# Shaping a minibinder against an ArsR/SmtB regulator

A tryptophan sits in a loop at one end of our binding site, which continues across helices bearing phenylalanines, leucines and charged residues. The target is a bacterial metalloregulator of the ArsR/SmtB transcription factor family, and the binder is a 63-residue helical miniprotein.

Target: MASRTAVDDALLQRFQAVAEETRFRIVQLLAEGERCVCELQDELDAAQSRLSFHLRKLKDAGVVADRRDGRWVYYSLVPESLEAMRGFLGEVKPAERWRDGAGGETCCG

Starting binder: SDDEEKFEKLKKLAMKIVDALMNGEPISEETAKELPKLVDKLFSGNITSSELDEFLDFFDEED

Every structure and binding outcome here is a prediction, with no measurement behind it. Mutations are always in the binder, and each design is built on and compared with the current lead, initially the starting binder.

## 1. P36L

P36, in the binder's second helix, rests against target Q16 and A19. P36L appears detrimental to predicted binding and is discarded. No reliable complex emerges; perhaps leucine needs more room than the compact proline ring.

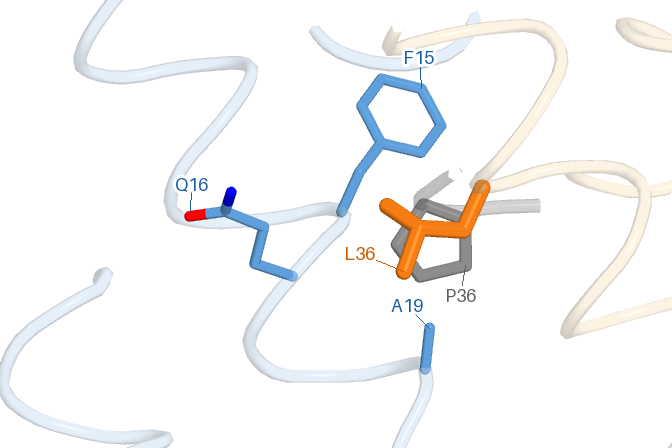
P36L beside target F15, Q16 and A19, with the old side chain gray, the new one orange and target residues blue. In every panel, a dashed line is a polar contact in that particular model; the description keeps to bonds found in a majority of the models.

## 2. M22K

M22, in the first helix, lies against target L82 and R86. The M22K variant underperforms the current lead in predicted binding. Its placement is uncertain, but a positive charge plausibly suits neither leucine nor arginine as a neighbor.

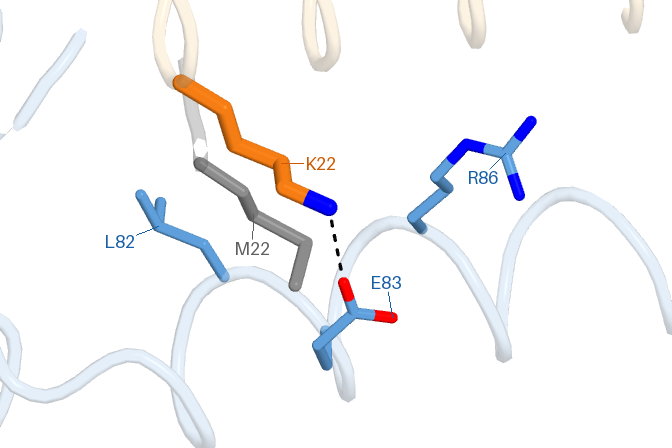
M22K with target L82, E83 and R86.

## 3. E29L

E29, in the second helix, holds a negative charge near target E21. The E29L variant is a keeper, predicted to bind better, and becomes the current lead. Leucine contacts target E21 and F24, and the gain likely reflects relief of charge repulsion.

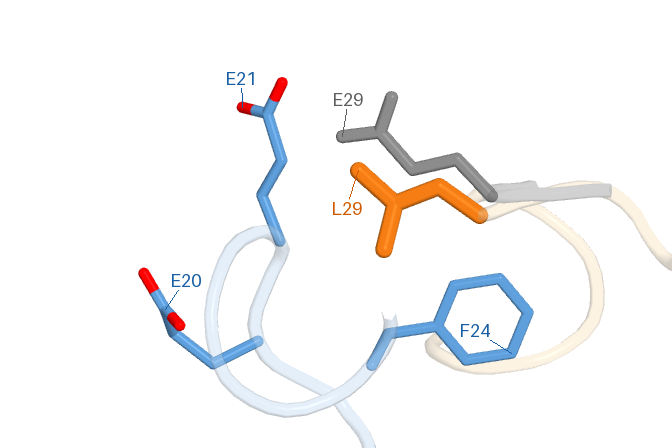
E29L with target E20, E21 and F24.

## 4. L35N

L35, in the second helix, touches target F15. L35N may render the binder far less potent than the current lead in the prediction. No dependable pose is found; a polar amide is probably a poor substitute for hydrocarbon against this ring.

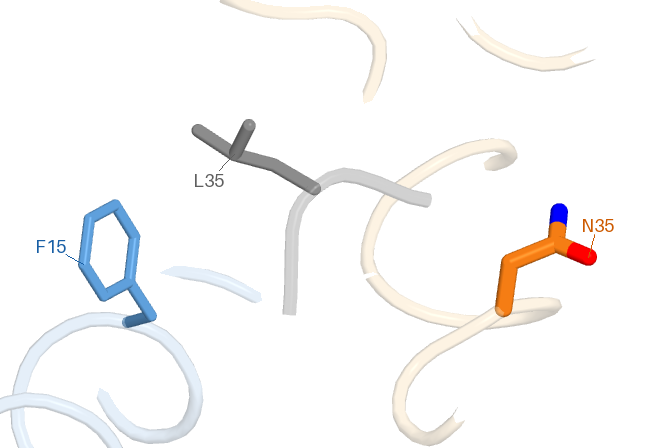
L35N overlaid on the earlier design's pose, beside target F15.

## 5. A14R

A14, in the first helix, sits against target L89. In simulations, the A14R variant binds far less favorably than the current lead. The model cannot place it with confidence, suggesting that a long, charged side chain cannot replace a methyl group here.

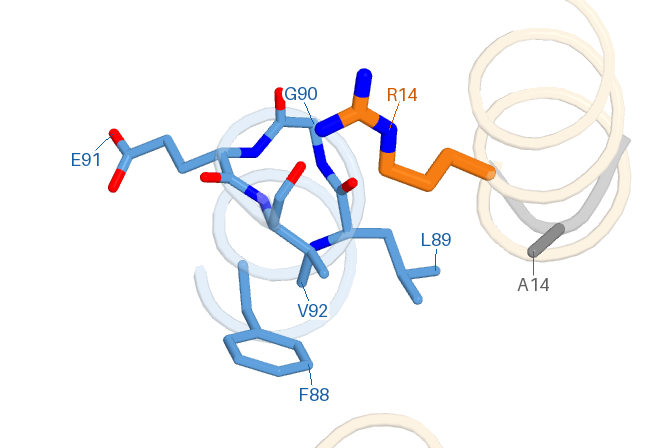
A14R overlaid on the earlier design's pose, near target F88, L89 and G90.

## 6. A32L

A32, in the second helix, contacts target F24. A32L appears beneficial to predicted binding and joins the current lead. Leucine keeps that contact, perhaps covering the ring more fully, while binder L29 loses it. Binder D40 and F43 also gain contacts with target L12 and L11, respectively, so the benefit may not be purely local.

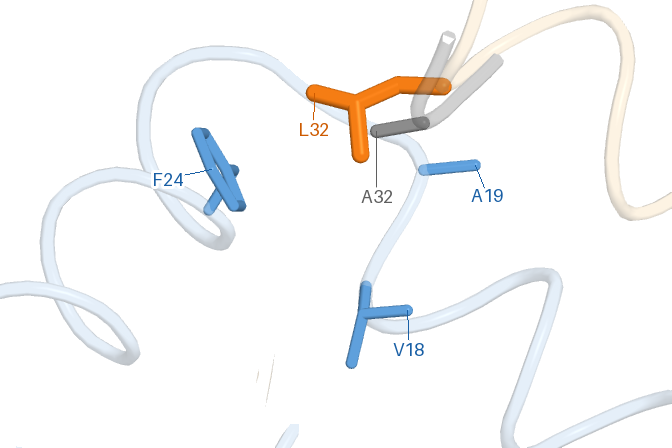
A32L with target V18, A19 and F24.

## 7. K11F, F43L and L52F

K11, in the first helix, hydrogen-bonds to the backbone of target G90 and V92. F43, in the second, touches target D8, L11, L12 and F88, and L52, in the third, meets target W98. This variant's predicted binding falls far below the current lead's.

F11 finds no lasting partner, L43 keeps its contacts except target L11, and F52 still meets the tryptophan. The lost hydrogen bonds are a plausible cause, though no single mutation can be blamed.

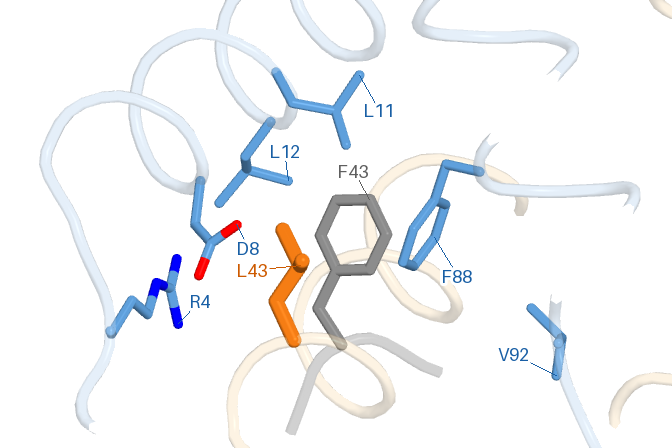
F43L with target D8, L11, L12 and F88.

## 8. L21F, I27K and G45A

L21, in the first helix, contacts target V18 and F24. The loop residues I27 and G45 touch target F24 and graze target A95, respectively. This variant is one to drop, with much worse predicted binding. It has no trustworthy pose, so we cannot separate the effects of added bulk, added charge and a stiffer loop.

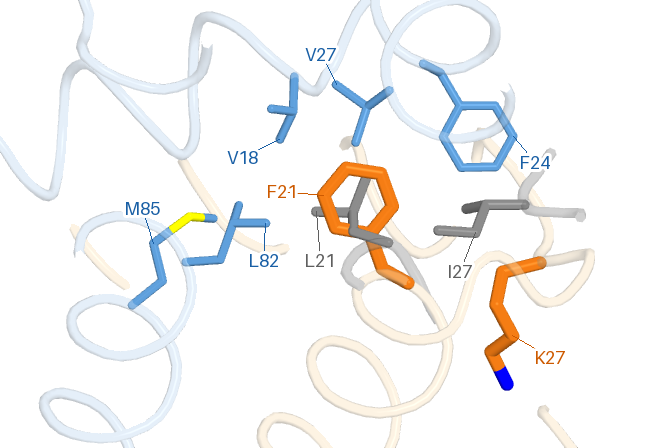
L21F and I27K near target V18, F24 and V27.

## 9. D40K

D40, in the second helix, forms a salt bridge and a backbone hydrogen bond with target R4, and touches target L12. D40K is predicted to leave the binder about as potent, so the current lead stays. Lysine retains only the L12 contact. The salt bridge seems dispensable, perhaps because water competes for these charges.

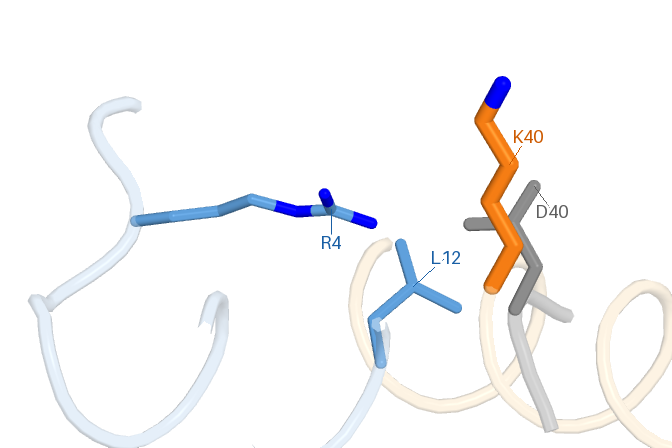
D40K with target R4 and L12.

## 10. D3Y, F43L and I47M

D3, in the first helix, and I47, in a loop, both contact target W98, while F43 touches target D8, L11, L12 and F88. In simulations, this variant binds far more favorably and becomes the current lead.

Y3 spans target P94 and W98, L43 meets target R4, D8 and F88, and M47 only brushes W98. Binder E4 and L42 also pick up target R99 and F88, respectively. An aromatic ring suits proline and tryptophan surfaces, but the credit belongs to the three mutations together. F43L, also in design 7, is evidently acceptable in this company.

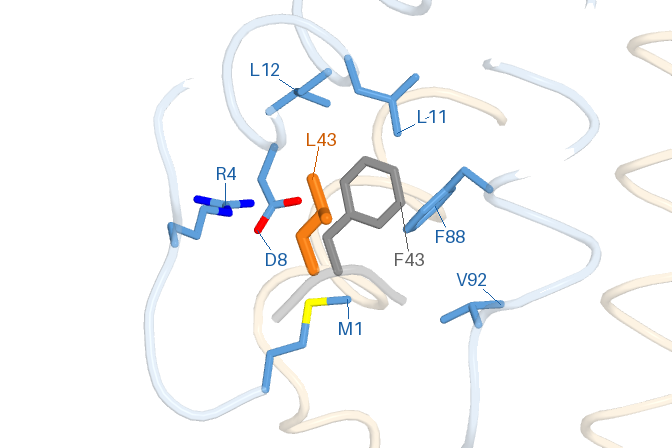
F43L with target R4, D8, L12 and F88.

## 11. L21I

Binder L21 now touches target V18, F24 and V27. L21I appears inconsequential for predicted binding and is not kept. Isoleucine retains only F24, while binder V18 gains target M85. A similarly sized hydrophobic residue seems to suffice.

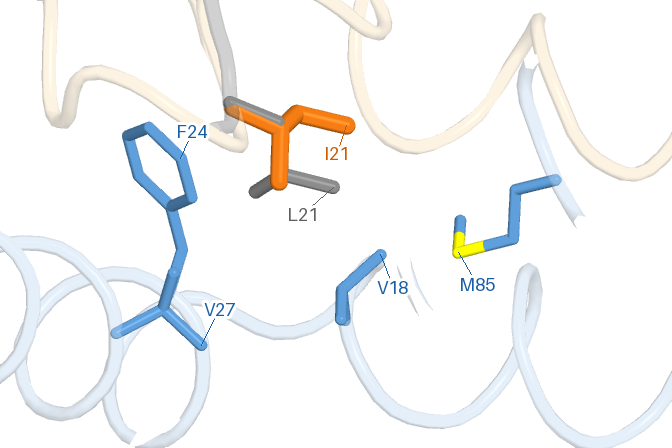
L21I with target V18, F24, V27 and M85.

## 12. P36Y

Binder P36 now contacts target F15, Q16 and A19. The P36Y variant greatly underperforms the current lead in predicted binding. Tyrosine touches target L12, F15 and Q16, binder L29 and L32 gain contacts around target A19, and binder E4 loses target R99. As with leucine, extra bulk may disturb how the helix sits.

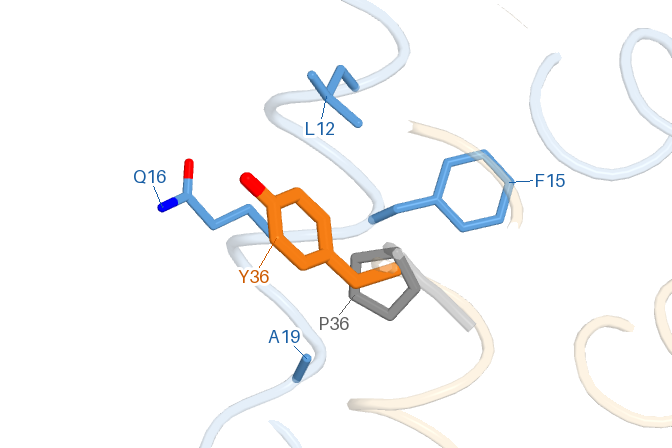
P36Y with target L12, F15, Q16 and A19.

## 13. Y3F, L21K and P36Y

Binder Y3 lies on target P94 and W98, L21 on target V18, F24 and V27, and P36 on target F15, Q16 and A19. This variant is dropped, as it is predicted to bind far worse. No convincing pose results. P36Y is costly alone, so we learn little about the other two mutations.

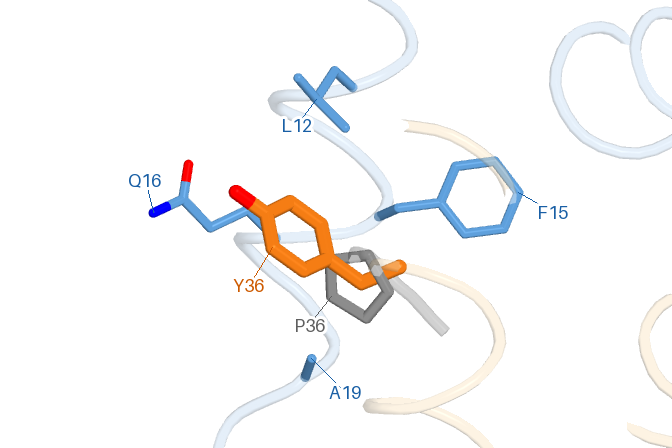
P36Y beside target L12, F15, Q16 and A19.

## 14. E4G, K11F and L32H

E4, in the first helix, contacts target R99 and D100, hydrogen-bonding to the latter's backbone despite their like charges. Binder K11 bonds to the backbone of target G90 and V92, and L32 touches target F24. Together, these mutations may render the binder far less potent, by the prediction.

The pose is unresolved. K11F again accompanies a large loss, but glycine could also loosen the helix, and histidine adds polarity beside F24.

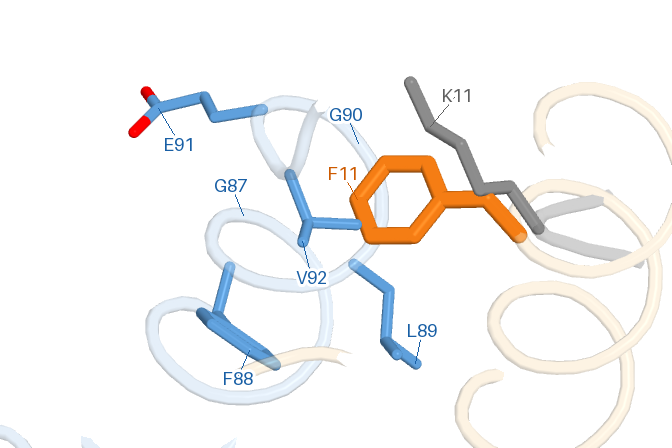
K11F overlaid on the earlier design's pose, near target G90, E91 and V92.

## 15. I27K

Binder I27 touches target F24 from its loop. In simulations, the I27K variant binds about as favorably as the current lead, which is retained. Lysine still contacts the ring, probably through its hydrocarbon stem, and binder I17 and A20 also reach it. This hints that I27K alone does not explain design 8.

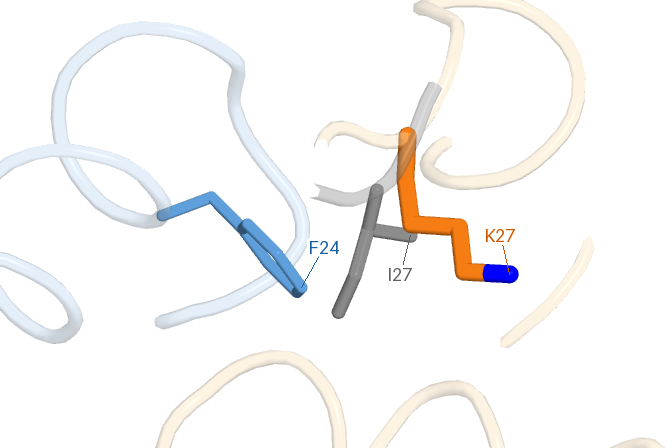
I27K with target F24.

## 16. L29A

Binder L29 contacts target E21. L29A appears to make little difference to predicted binding and is not adopted. Alanine still touches E21, which suggests that design 3 gains from removing the negative charge more than from leucine's size.

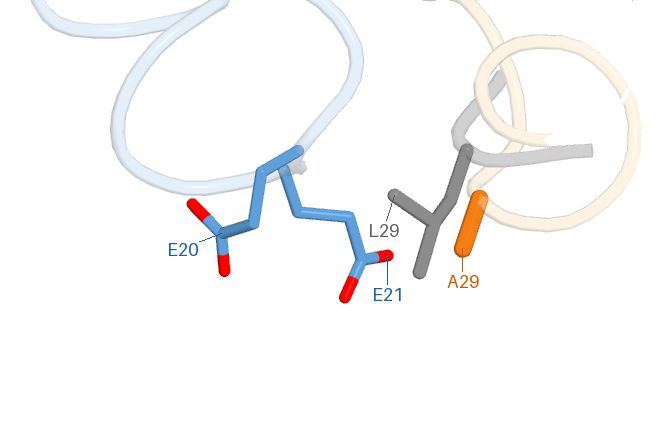
L29A with target E20 and E21.

## 17. L43E

Binder L43 sits against target R4, D8 and F88. The L43E variant's predicted binding falls well short of the current lead's. Glutamate keeps the F88 contact but brings a like charge near target D8, and binder D40 loses its salt bridge to target R4. Since D40K tolerates losing that bridge, repulsion and charge beside an aromatic ring are likelier causes.

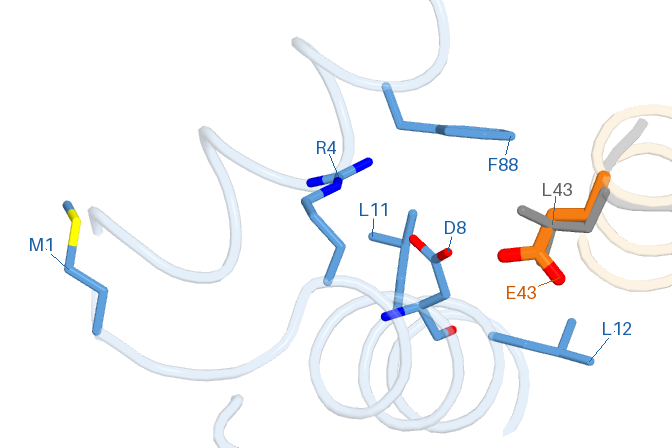
L43E with target R4, D8 and F88.

## What the target wants

The best design overall is design 10, which carries D3Y, E29L, A32L, F43L and I47M and is predicted to bind far better than the starting binder.

Final binder: SDYEEKFEKLKKLAMKIVDALMNGEPISLETLKELPKLVDKLLSGNMTSSELDEFLDFFDEED

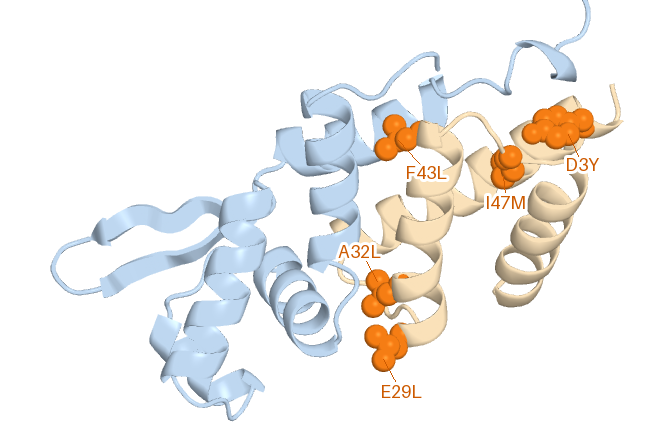
The final complex, with the target pale blue, the binder pale orange and side chains changed from the start as orange spheres.

The predictions favor nonpolar side chains along the target's hydrophobic surface: binder L35 on target F15, L32 and leucine or isoleucine at 21 on target F24, M22 on target L82, and L43 by target F88. They favor small residues at binder positions 14 and 36, where alanine and proline beat every larger replacement tried. At the target's tryptophan loop, the favored design offers Y3 for packing and K11 for backbone hydrogen bonds, though neither is tested alone.

Binder positions 27 and 40 tolerate lysine, and position 29 accepts either leucine or alanine. The predictions argue against acids facing target E21 or D8, polar or charged replacements at binder positions 22 and 35, and added bulk at 14 and 36.